The target is the CRISPR-associated protein Csd1 from Eubacterium, or possibly one domain of it.

Target sequence: MGLNQETNNEAYVLGRIFSVIEDIQKTAKPKIVSNIADQCFSTACMKPLSVFPFIINQSSLWMREIGYKKPEKKEIYKEILINLYAKLTGGTELTYPKTLRIEEQGTFQFGYFHQKNEMAQYF

Starting minibinder sequence: MASRIRRSSRRKATPEEIRAVRSFLAEARRYEREYGYEAAREMGRSFLEMQRDRFGNVDDLEFD

In silico complex, binder last:
Amino acid sequence: MGLNQETNNEAYVLGRIFSVIEDIQKTAKPKIVSNIADQCFSTACMKPLSVFPFIINQSSLWMREIGYKKPEKKEIYKEILINLYAKLTGGTELTYPKTLRIEEQGTFQFGYFHQKNEMAQYF
Amino acid sequence: MASRIRRSSRRKATPEEIRAVRSFLAEARRYEREYGYEAAREMGRSFLEMQRDRFGNVDDLEFD
């Protein structure tokens, strides 16, 4: 079994979110040579607070671009992100761990790759 | 670079941290059955590279 959609594990959910934002970037900018995974995956995995505020803000701009060109895809991304943010916050303000321990970094990686493979099956 | 790596600030991973690294690599090998050899190696090597940047005593751990 791949994607565990039921877990609220913070590192797993953060890894899932990173994968979704990477796919959003690719959809908004299909000819980009270097994406967020190339630029900051390791930092996001080890120091989420250093990366997630920025990439989440950027994803809003990319979602607007997608909405103009591919509104069906934007709706899918929106539903996925709403669900993921709810798991992360439990209904409160978004916060991010400053660092992740080694086990949490592994869990982040599983969240990332599980979500990435799930999305590849739908798109 | 053939010369020895000079990372004077890399600390030694504890036995618990070493076990966490090995546990992840074992789990990443199981991932191969669902998503294929190349995806599993990408995940395992990426993780291992991150830990080698932090710890001096994990350079000899491998993902194959």
């Amino acid at each position: 079994m791949g994607l565990n959609q039921e877990t609220n594990n913070e590192a797993y959910v953060l890894g899932r979110i990173f994968s979704v934002i990477e796919d959003i970037q690719k959809t908004a900018k299909p000819k980009i040579v270097s994406n967020i995974a190339d630029q900051c995956f390791s930092t996001a995995c080890m120091k989420p607070l250093s990366v997630f505020p920025f990439i989440i803000n950027q994803s809003s701009l990319w979602m607007r671009e997608i909405g103009y060109k591919k509104p069906e895809k934007k709706e899918i991304y929106k539903e996925i992100l709403i669900n993921l943010y709810a798991k992360l916050t439990g209904g409160t303000e978004l916060t991010y761990p400053k660092t992740l321990r080694i086990e949490e970094q592994g869990t982040f990686q599983f969240g990332y790759f599980h979500q990435k493979n799930e999305m590849a099956q739908y798109f | 670079m053939a010369s020895r790596i000079r990372r004077s600030s890399r600390r030694k991973a504890t036995p618990e941290e070493i076990r966490a690294v090995r546990s992840f690599l074992a789990e990443a090998r199981r991932y191969e059955r669902e998503y294929g050899y190349e995806a599993a190696r990408e995940m395992g090597r990426s993780f291992l590279e991150m830990q080698r940047d932090r710890f001096g005593n994990v350079d000899d751990l491998e993902f194959d």

All structures and binding effects described here are computed, not measured.

## Candidate 1

The mutation is Arg54 to Glu, in helix 2 of the starting binder, which has no reliably modelled position on the target. Predicted affinity rises, and this becomes the working design. Glu54 makes no lasting target contact, so any benefit of the charge reversal is probably indirect.

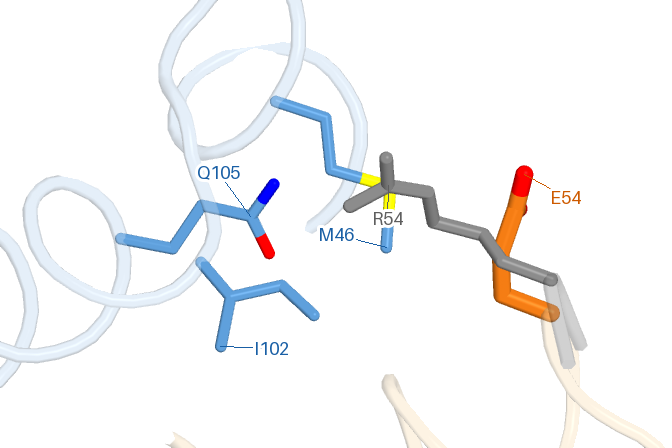
Arg54 to Glu with target Met46, Ile102 and Gln105; close-ups show the old side chain in gray, the new in orange and target residues in blue. The close-ups each come from a single predicted structure, whose polar contacts are dashed; the description keeps to bonds found in a majority of the models.

## Candidate 2

Ser8 to Ala and Phe63 to Tyr, in loops, accompany Glu32 to Arg in helix 1. None of the original residues steadily touches the target. The candidate is predicted to bind far worse and is dropped. The binder no longer docks convincingly, which the contacts do not explain.

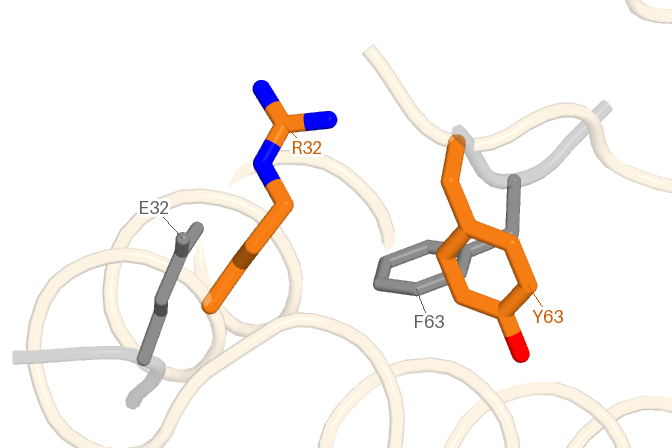
Phe63 to Tyr and Glu32 to Arg, overlaid on the working design's pose, with no target residue close enough to draw.

## Candidate 3

Glu42 to Tyr replaces a helix 2 residue that rests against target Phe113 and forms a salt bridge with target Lys116. The mutation is computed to be unfavorable, so Glu42 stays. The binder's placement becomes uncertain, perhaps because a rigid ring fits poorly where a flexible, charged side chain lay.

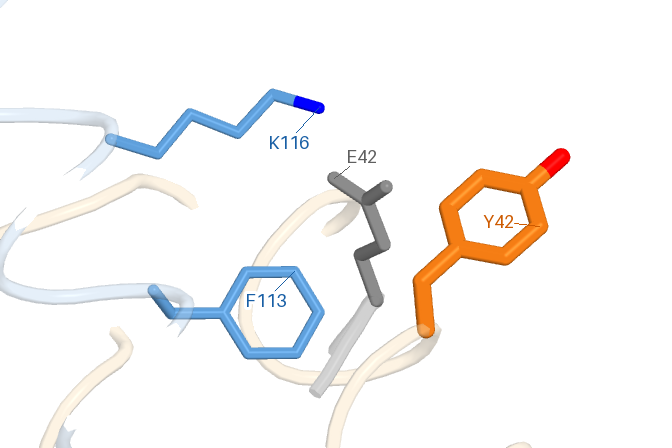
Glu42 to Tyr with target Phe113 and Lys116.

## Candidate 4

In helix 1, Glu17 to Ser alters a residue that packs against target Ile102. Predicted affinity falls sharply, and the mutation is discarded. No clear binding arrangement remains. Serine may be too short to cover Ile102 as glutamate's carbon chain does.

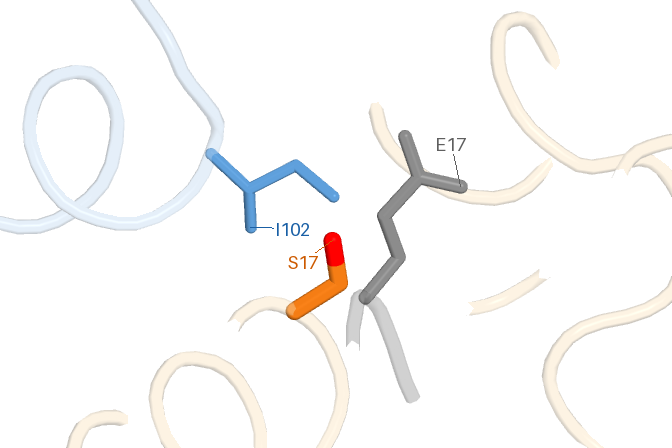
Glu17 to Ser with target Ile102.

## Candidate 5

Met43 to Ile, in helix 2, is paired with Gly56 to Ser, in a loop. Met43 lies against target Phe110 and Phe113, while Gly56 has no steady partner. The pair is predicted to boost binding, and both enter the working design.

Ile43 keeps both rings and adds target Gln109, whereas Ser56 stays off the interface. Binder Tyr31, Tyr37 and Phe47 gain packing on target Leu3, Phe110 and Ile102, respectively. Binder Phe24 leaves Gln109, Glu27 leaves Phe110, and Tyr31 loses a hydrogen bond to the Phe113 backbone. A compact, branched side chain may seat the helix better, though neither mutation is tested alone.

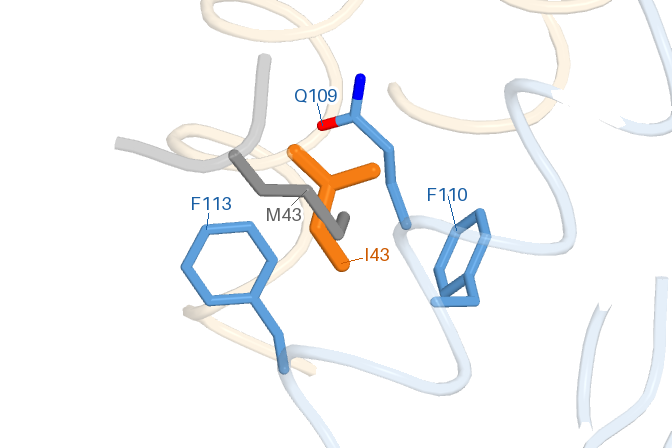
Met43 to Ile with target Gln109, Phe110 and Phe113.

## Candidate 6

Tyr31 to Gln changes a helix 1 residue that touches target Met1, Leu3 and Phe110 and hydrogen-bonds to the Leu3 backbone. This candidate is predicted to bind worse and is set aside. Gln31 retains only Phe110, and binder Met50 loses target Phe41. Tyrosine's broad ring and hydroxyl seem better suited to bridging Phe110 and the target's N-terminus.

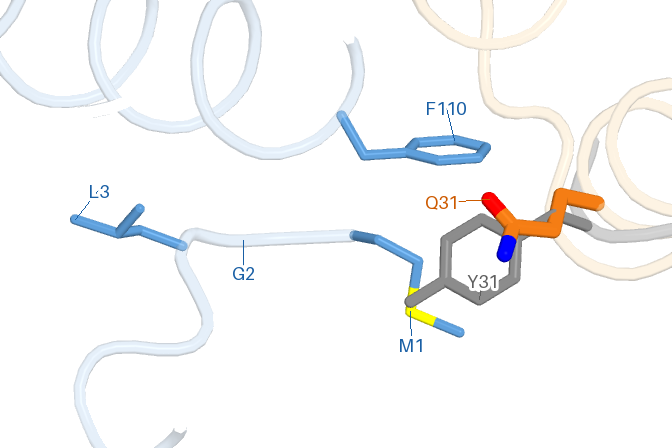
Tyr31 to Gln with target Met1, Leu3 and Phe110.

## Candidate 7

The mutation is Phe47 to Asp, in helix 2, where the ring covers target Ile102 and Gly106. It is computed to be strongly unfavorable, and Phe47 is retained. The model cannot settle on a docked position. Glycine leaves room for a large nonpolar neighbor, and a short, charged aspartate would probably be costly to bury there.

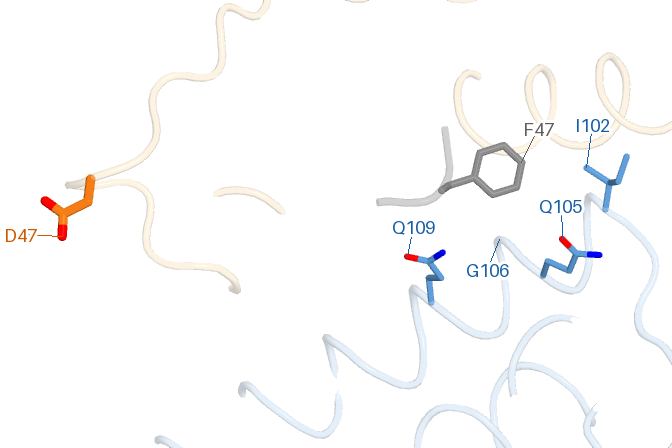
Phe47 to Asp, overlaid on the working design's pose, with target Ile102, Gln105, Gly106 and Gln109.

## Candidate 8

Met50 to Thr affects a helix 2 residue in contact with target Phe41, Ser42, Cys45 and Met46. The candidate is predicted to bind better and becomes the working design.

Thr50 keeps these partners except Met46. Binder Phe47 now also reaches target Gln105 and Gln109, and binder Asp53 hydrogen-bonds to target Ser42, although binder Tyr37 leaves Phe110. The shorter side chain may let helix 2 sit closer while still offering a methyl group for packing.

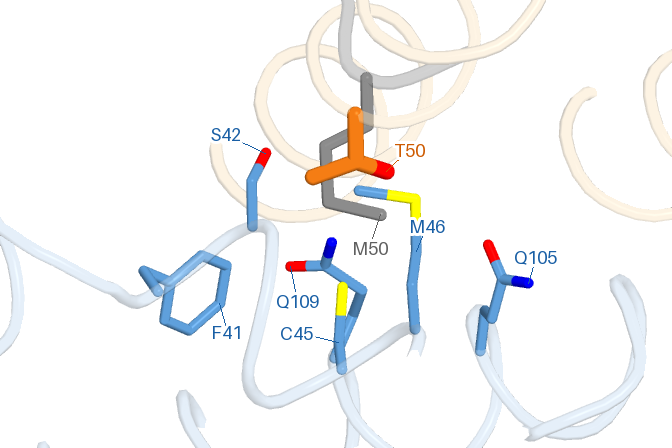
Met50 to Thr with target Phe41, Ser42, Cys45 and Met46.

## Candidate 9

This candidate combines Tyr35 to Met in helix 1, Thr50 to Ser in helix 2 and Glu62 to Arg in a loop. Tyr35 grazes target Leu3, Thr50 sits against target Phe41, Ser42 and Cys45, and Glu62 has no steady contact. Predicted affinity falls steeply, so none is adopted here.

Ser50 trades its packing for a hydrogen bond to target Gln109, while Met35 and Arg62 lack stable partners. Losing threonine's methyl group plausibly contributes, but the other mutations may share the blame.

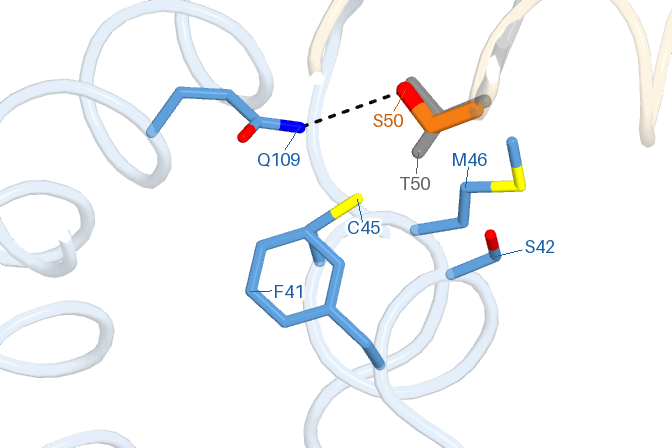
Thr50 to Ser with target Phe41, Ser42, Cys45 and Gln109.

## Candidate 10

Glu17 to Lys in helix 1 comes with Ile43 to Thr and Phe47 to Gln in helix 2. On the target, Glu17 touches Ile102, Ile43 touches Phe110 and Phe113, and Phe47 spans Ile102, Gln105, Gly106 and Gln109. The set is predicted to diminish binding greatly and is rejected. Docking becomes unreliable, possibly because central hydrophobic residues turn polar, though the charge reversal could also matter.

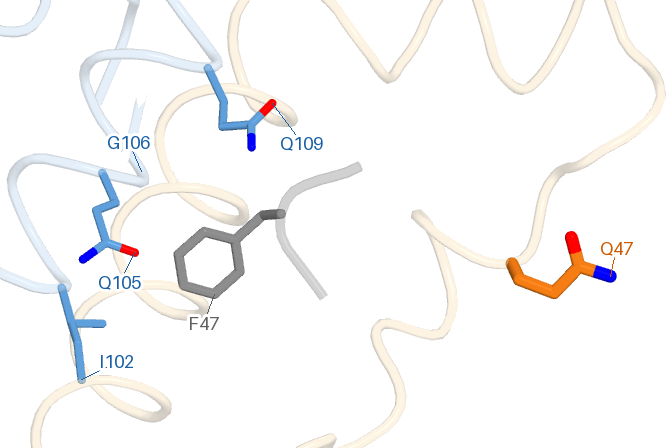
Phe47 to Gln, overlaid on the working design's pose, with target Ile102, Gln105, Gly106 and Gln109.

## Candidate 11

Glu42 to Lys reverses the charge of a helix 2 residue whose steady partner is now target Phe113. Predicted affinity is about the same, and the working design keeps Glu42. Lys42 also leans on Phe113. Together with the tyrosine result, this suggests that a flexible carbon chain matters more than the sign of the charge.

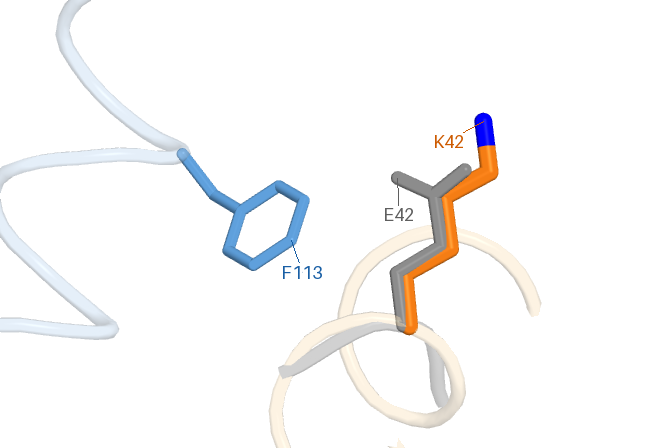
Glu42 to Lys with target Phe113.

## Candidate 12

The mutations are Val21 to Ile in helix 1, Ala39 to Thr in helix 2 and Glu62 to Arg in a loop. Val21 meets target Ile102, Ala39 just brushes target Asn117, and Glu62 has no regular partner. The combination is computed to be favorable and is carried forward as the working design.

Ile21 stays on Ile102, and Arg62 remains unengaged. Thr39 packs against target Phe113 and hydrogen-bonds to Asn117. Threonine's methyl and hydroxyl suit this mixed surface, making it a plausible but unconfirmed source of the gain.

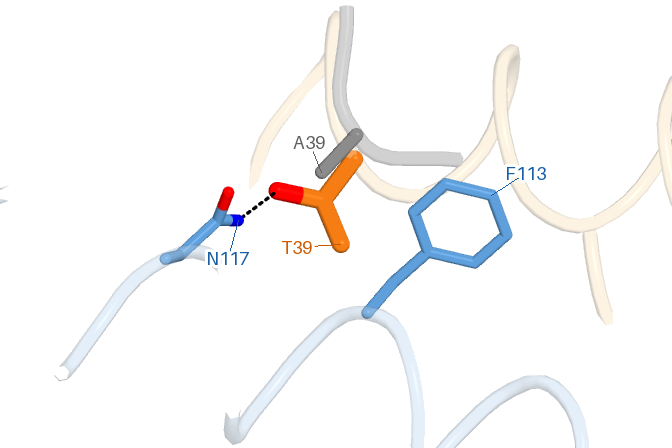
Ala39 to Thr with target Phe113 and Asn117.

## Candidate 13

Ile43 to Trp replaces the helix 2 residue nestled among target Gln109, Phe110 and Phe113. The candidate is predicted to bind much worse, so Ile43 stays. No dependable pose is found. Tryptophan is probably too bulky for a space that accommodates methionine or isoleucine.

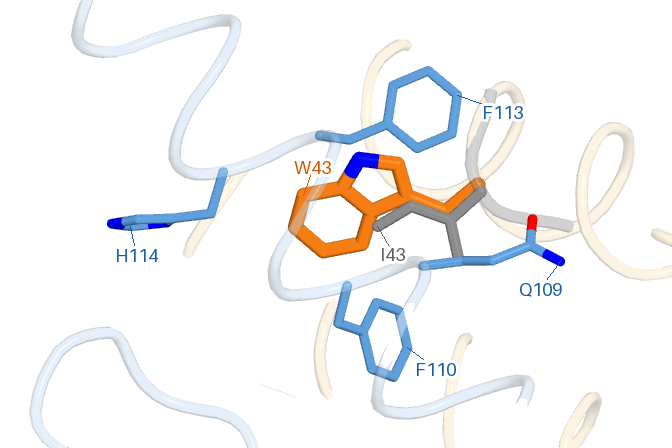
Ile43 to Trp with target Gln109, Phe110, Phe113 and His114.

## Candidate 14

Glu27 to Leu and Tyr35 to Met in helix 1 join Glu54 to Arg in helix 2. Glu27 skims target Met1, Tyr35 has no steady contact, and Glu54 now rests on target Met46. Predicted affinity falls substantially, and the working design stands.

Leu27 reaches target Phe110, Met35 reaches Leu3 and Phe110, and Arg54 keeps Met46. Binder Ile43 and Phe47 stop packing on target Gln109, though the Phe47 backbone gains a hydrogen bond to it, and Asp53 stops packing on target Ser42. New helix 1 contacts may displace helix 2, and undoing candidate 1 could add to the cost.

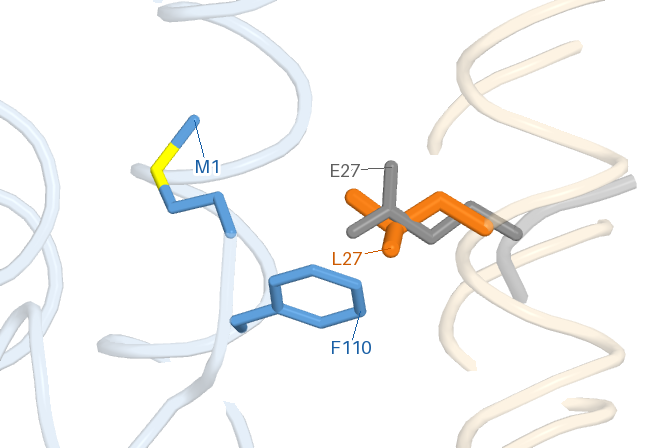
Glu27 to Leu with target Met1 and Phe110.

## Candidate 15

Glu27 to Leu in helix 1 is combined with Phe47 to Met and Asp53 to Glu in helix 2. On the target, Glu27 skims Met1, Phe47 covers Ile102, Gln105, Gly106 and Gln109, and Asp53 packs against and hydrogen-bonds to Ser42. These mutations are predicted to diminish binding severely and are not kept.

Leu27 packs on Met1, Met47 keeps the ring's partners, and Glu53 retains only the hydrogen bond. Binder Thr50 loses target Cys45. The fit may be looser, but such modest contact changes do not fully explain the drop.

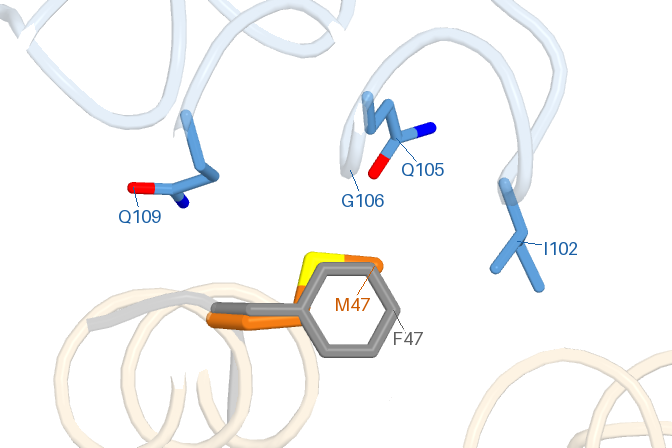
Phe47 to Met with target Ile102, Gln105, Gly106 and Gln109.

## Candidate 16

Tyr35 to Met is made alone, at a helix 1 position without steady target contact. It is computed to be unfavorable and is left out. Met35 gains packing on target Phe110, so the contacts do not explain the loss. This mutation may also account for part of the decline in candidates 9 and 14.

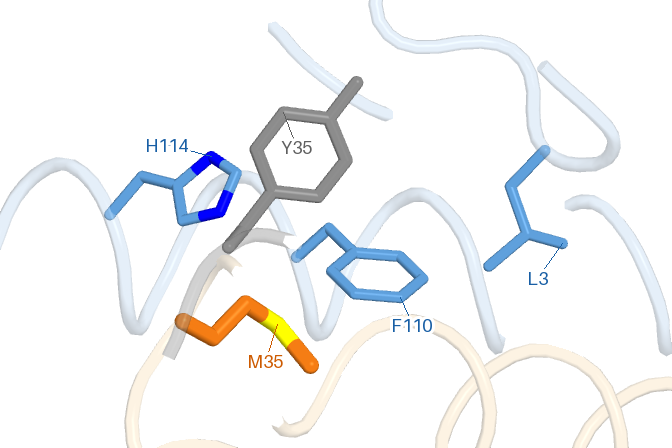
Tyr35 to Met with target Leu3, Phe110 and His114.

## What the target wants from a binder

The best design is candidate 12, which is predicted to bind far better than the start and has a confidently modelled interface. It carries Val21 to Ile, Ala39 to Thr, Met43 to Ile, Met50 to Thr, Arg54 to Glu, Gly56 to Ser and Glu62 to Arg.

Final sequence: MASRIRRSSRRKATPEEIRAIRSFLAEARRYEREYGYETAREIGRSFLETQRDEFSNVDDLRFD

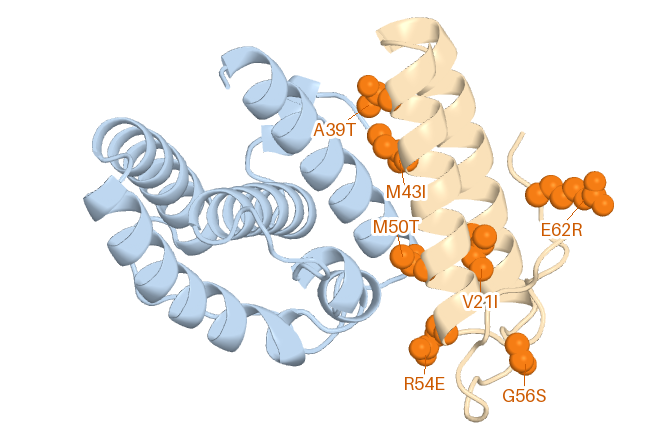
The final complex, with the target in pale blue, the binder in pale orange and side chains that differ from the start as orange spheres.

The predictions favor well-fitted nonpolar cover of the target helix running from Ile102 to Phe113. Binder position 47 suits an aromatic ring over Gly106, and position 43 a medium-sized hydrophobic side chain against Phe110 and Phe113. Binder Glu17, Ala20, Ile21 and Phe55 surround target Ile102, while binder Phe24 and Tyr31 cover Phe110, with Tyr31 also reaching Leu3. Position 42 accepts a long, flexible side chain of either charge.

Compact polar residues are favored toward the edges, with binder Thr50 against target Phe41, Ser42 and Cys45, and Thr39 hydrogen-bonding to target Asn117. Binder Ser46, Gln51 and Asp53 add hydrogen bonds to target Gln109, Gln105 and Ser42, respectively. Glutamate is preferred to arginine at binder position 54.

The predictions argue against aspartate at binder position 47, bulky rings at 42 or 43, serine at 17, and replacing Tyr31 with glutamine or Tyr35 with methionine. An added hydrophobic contact does not by itself ensure better predicted binding.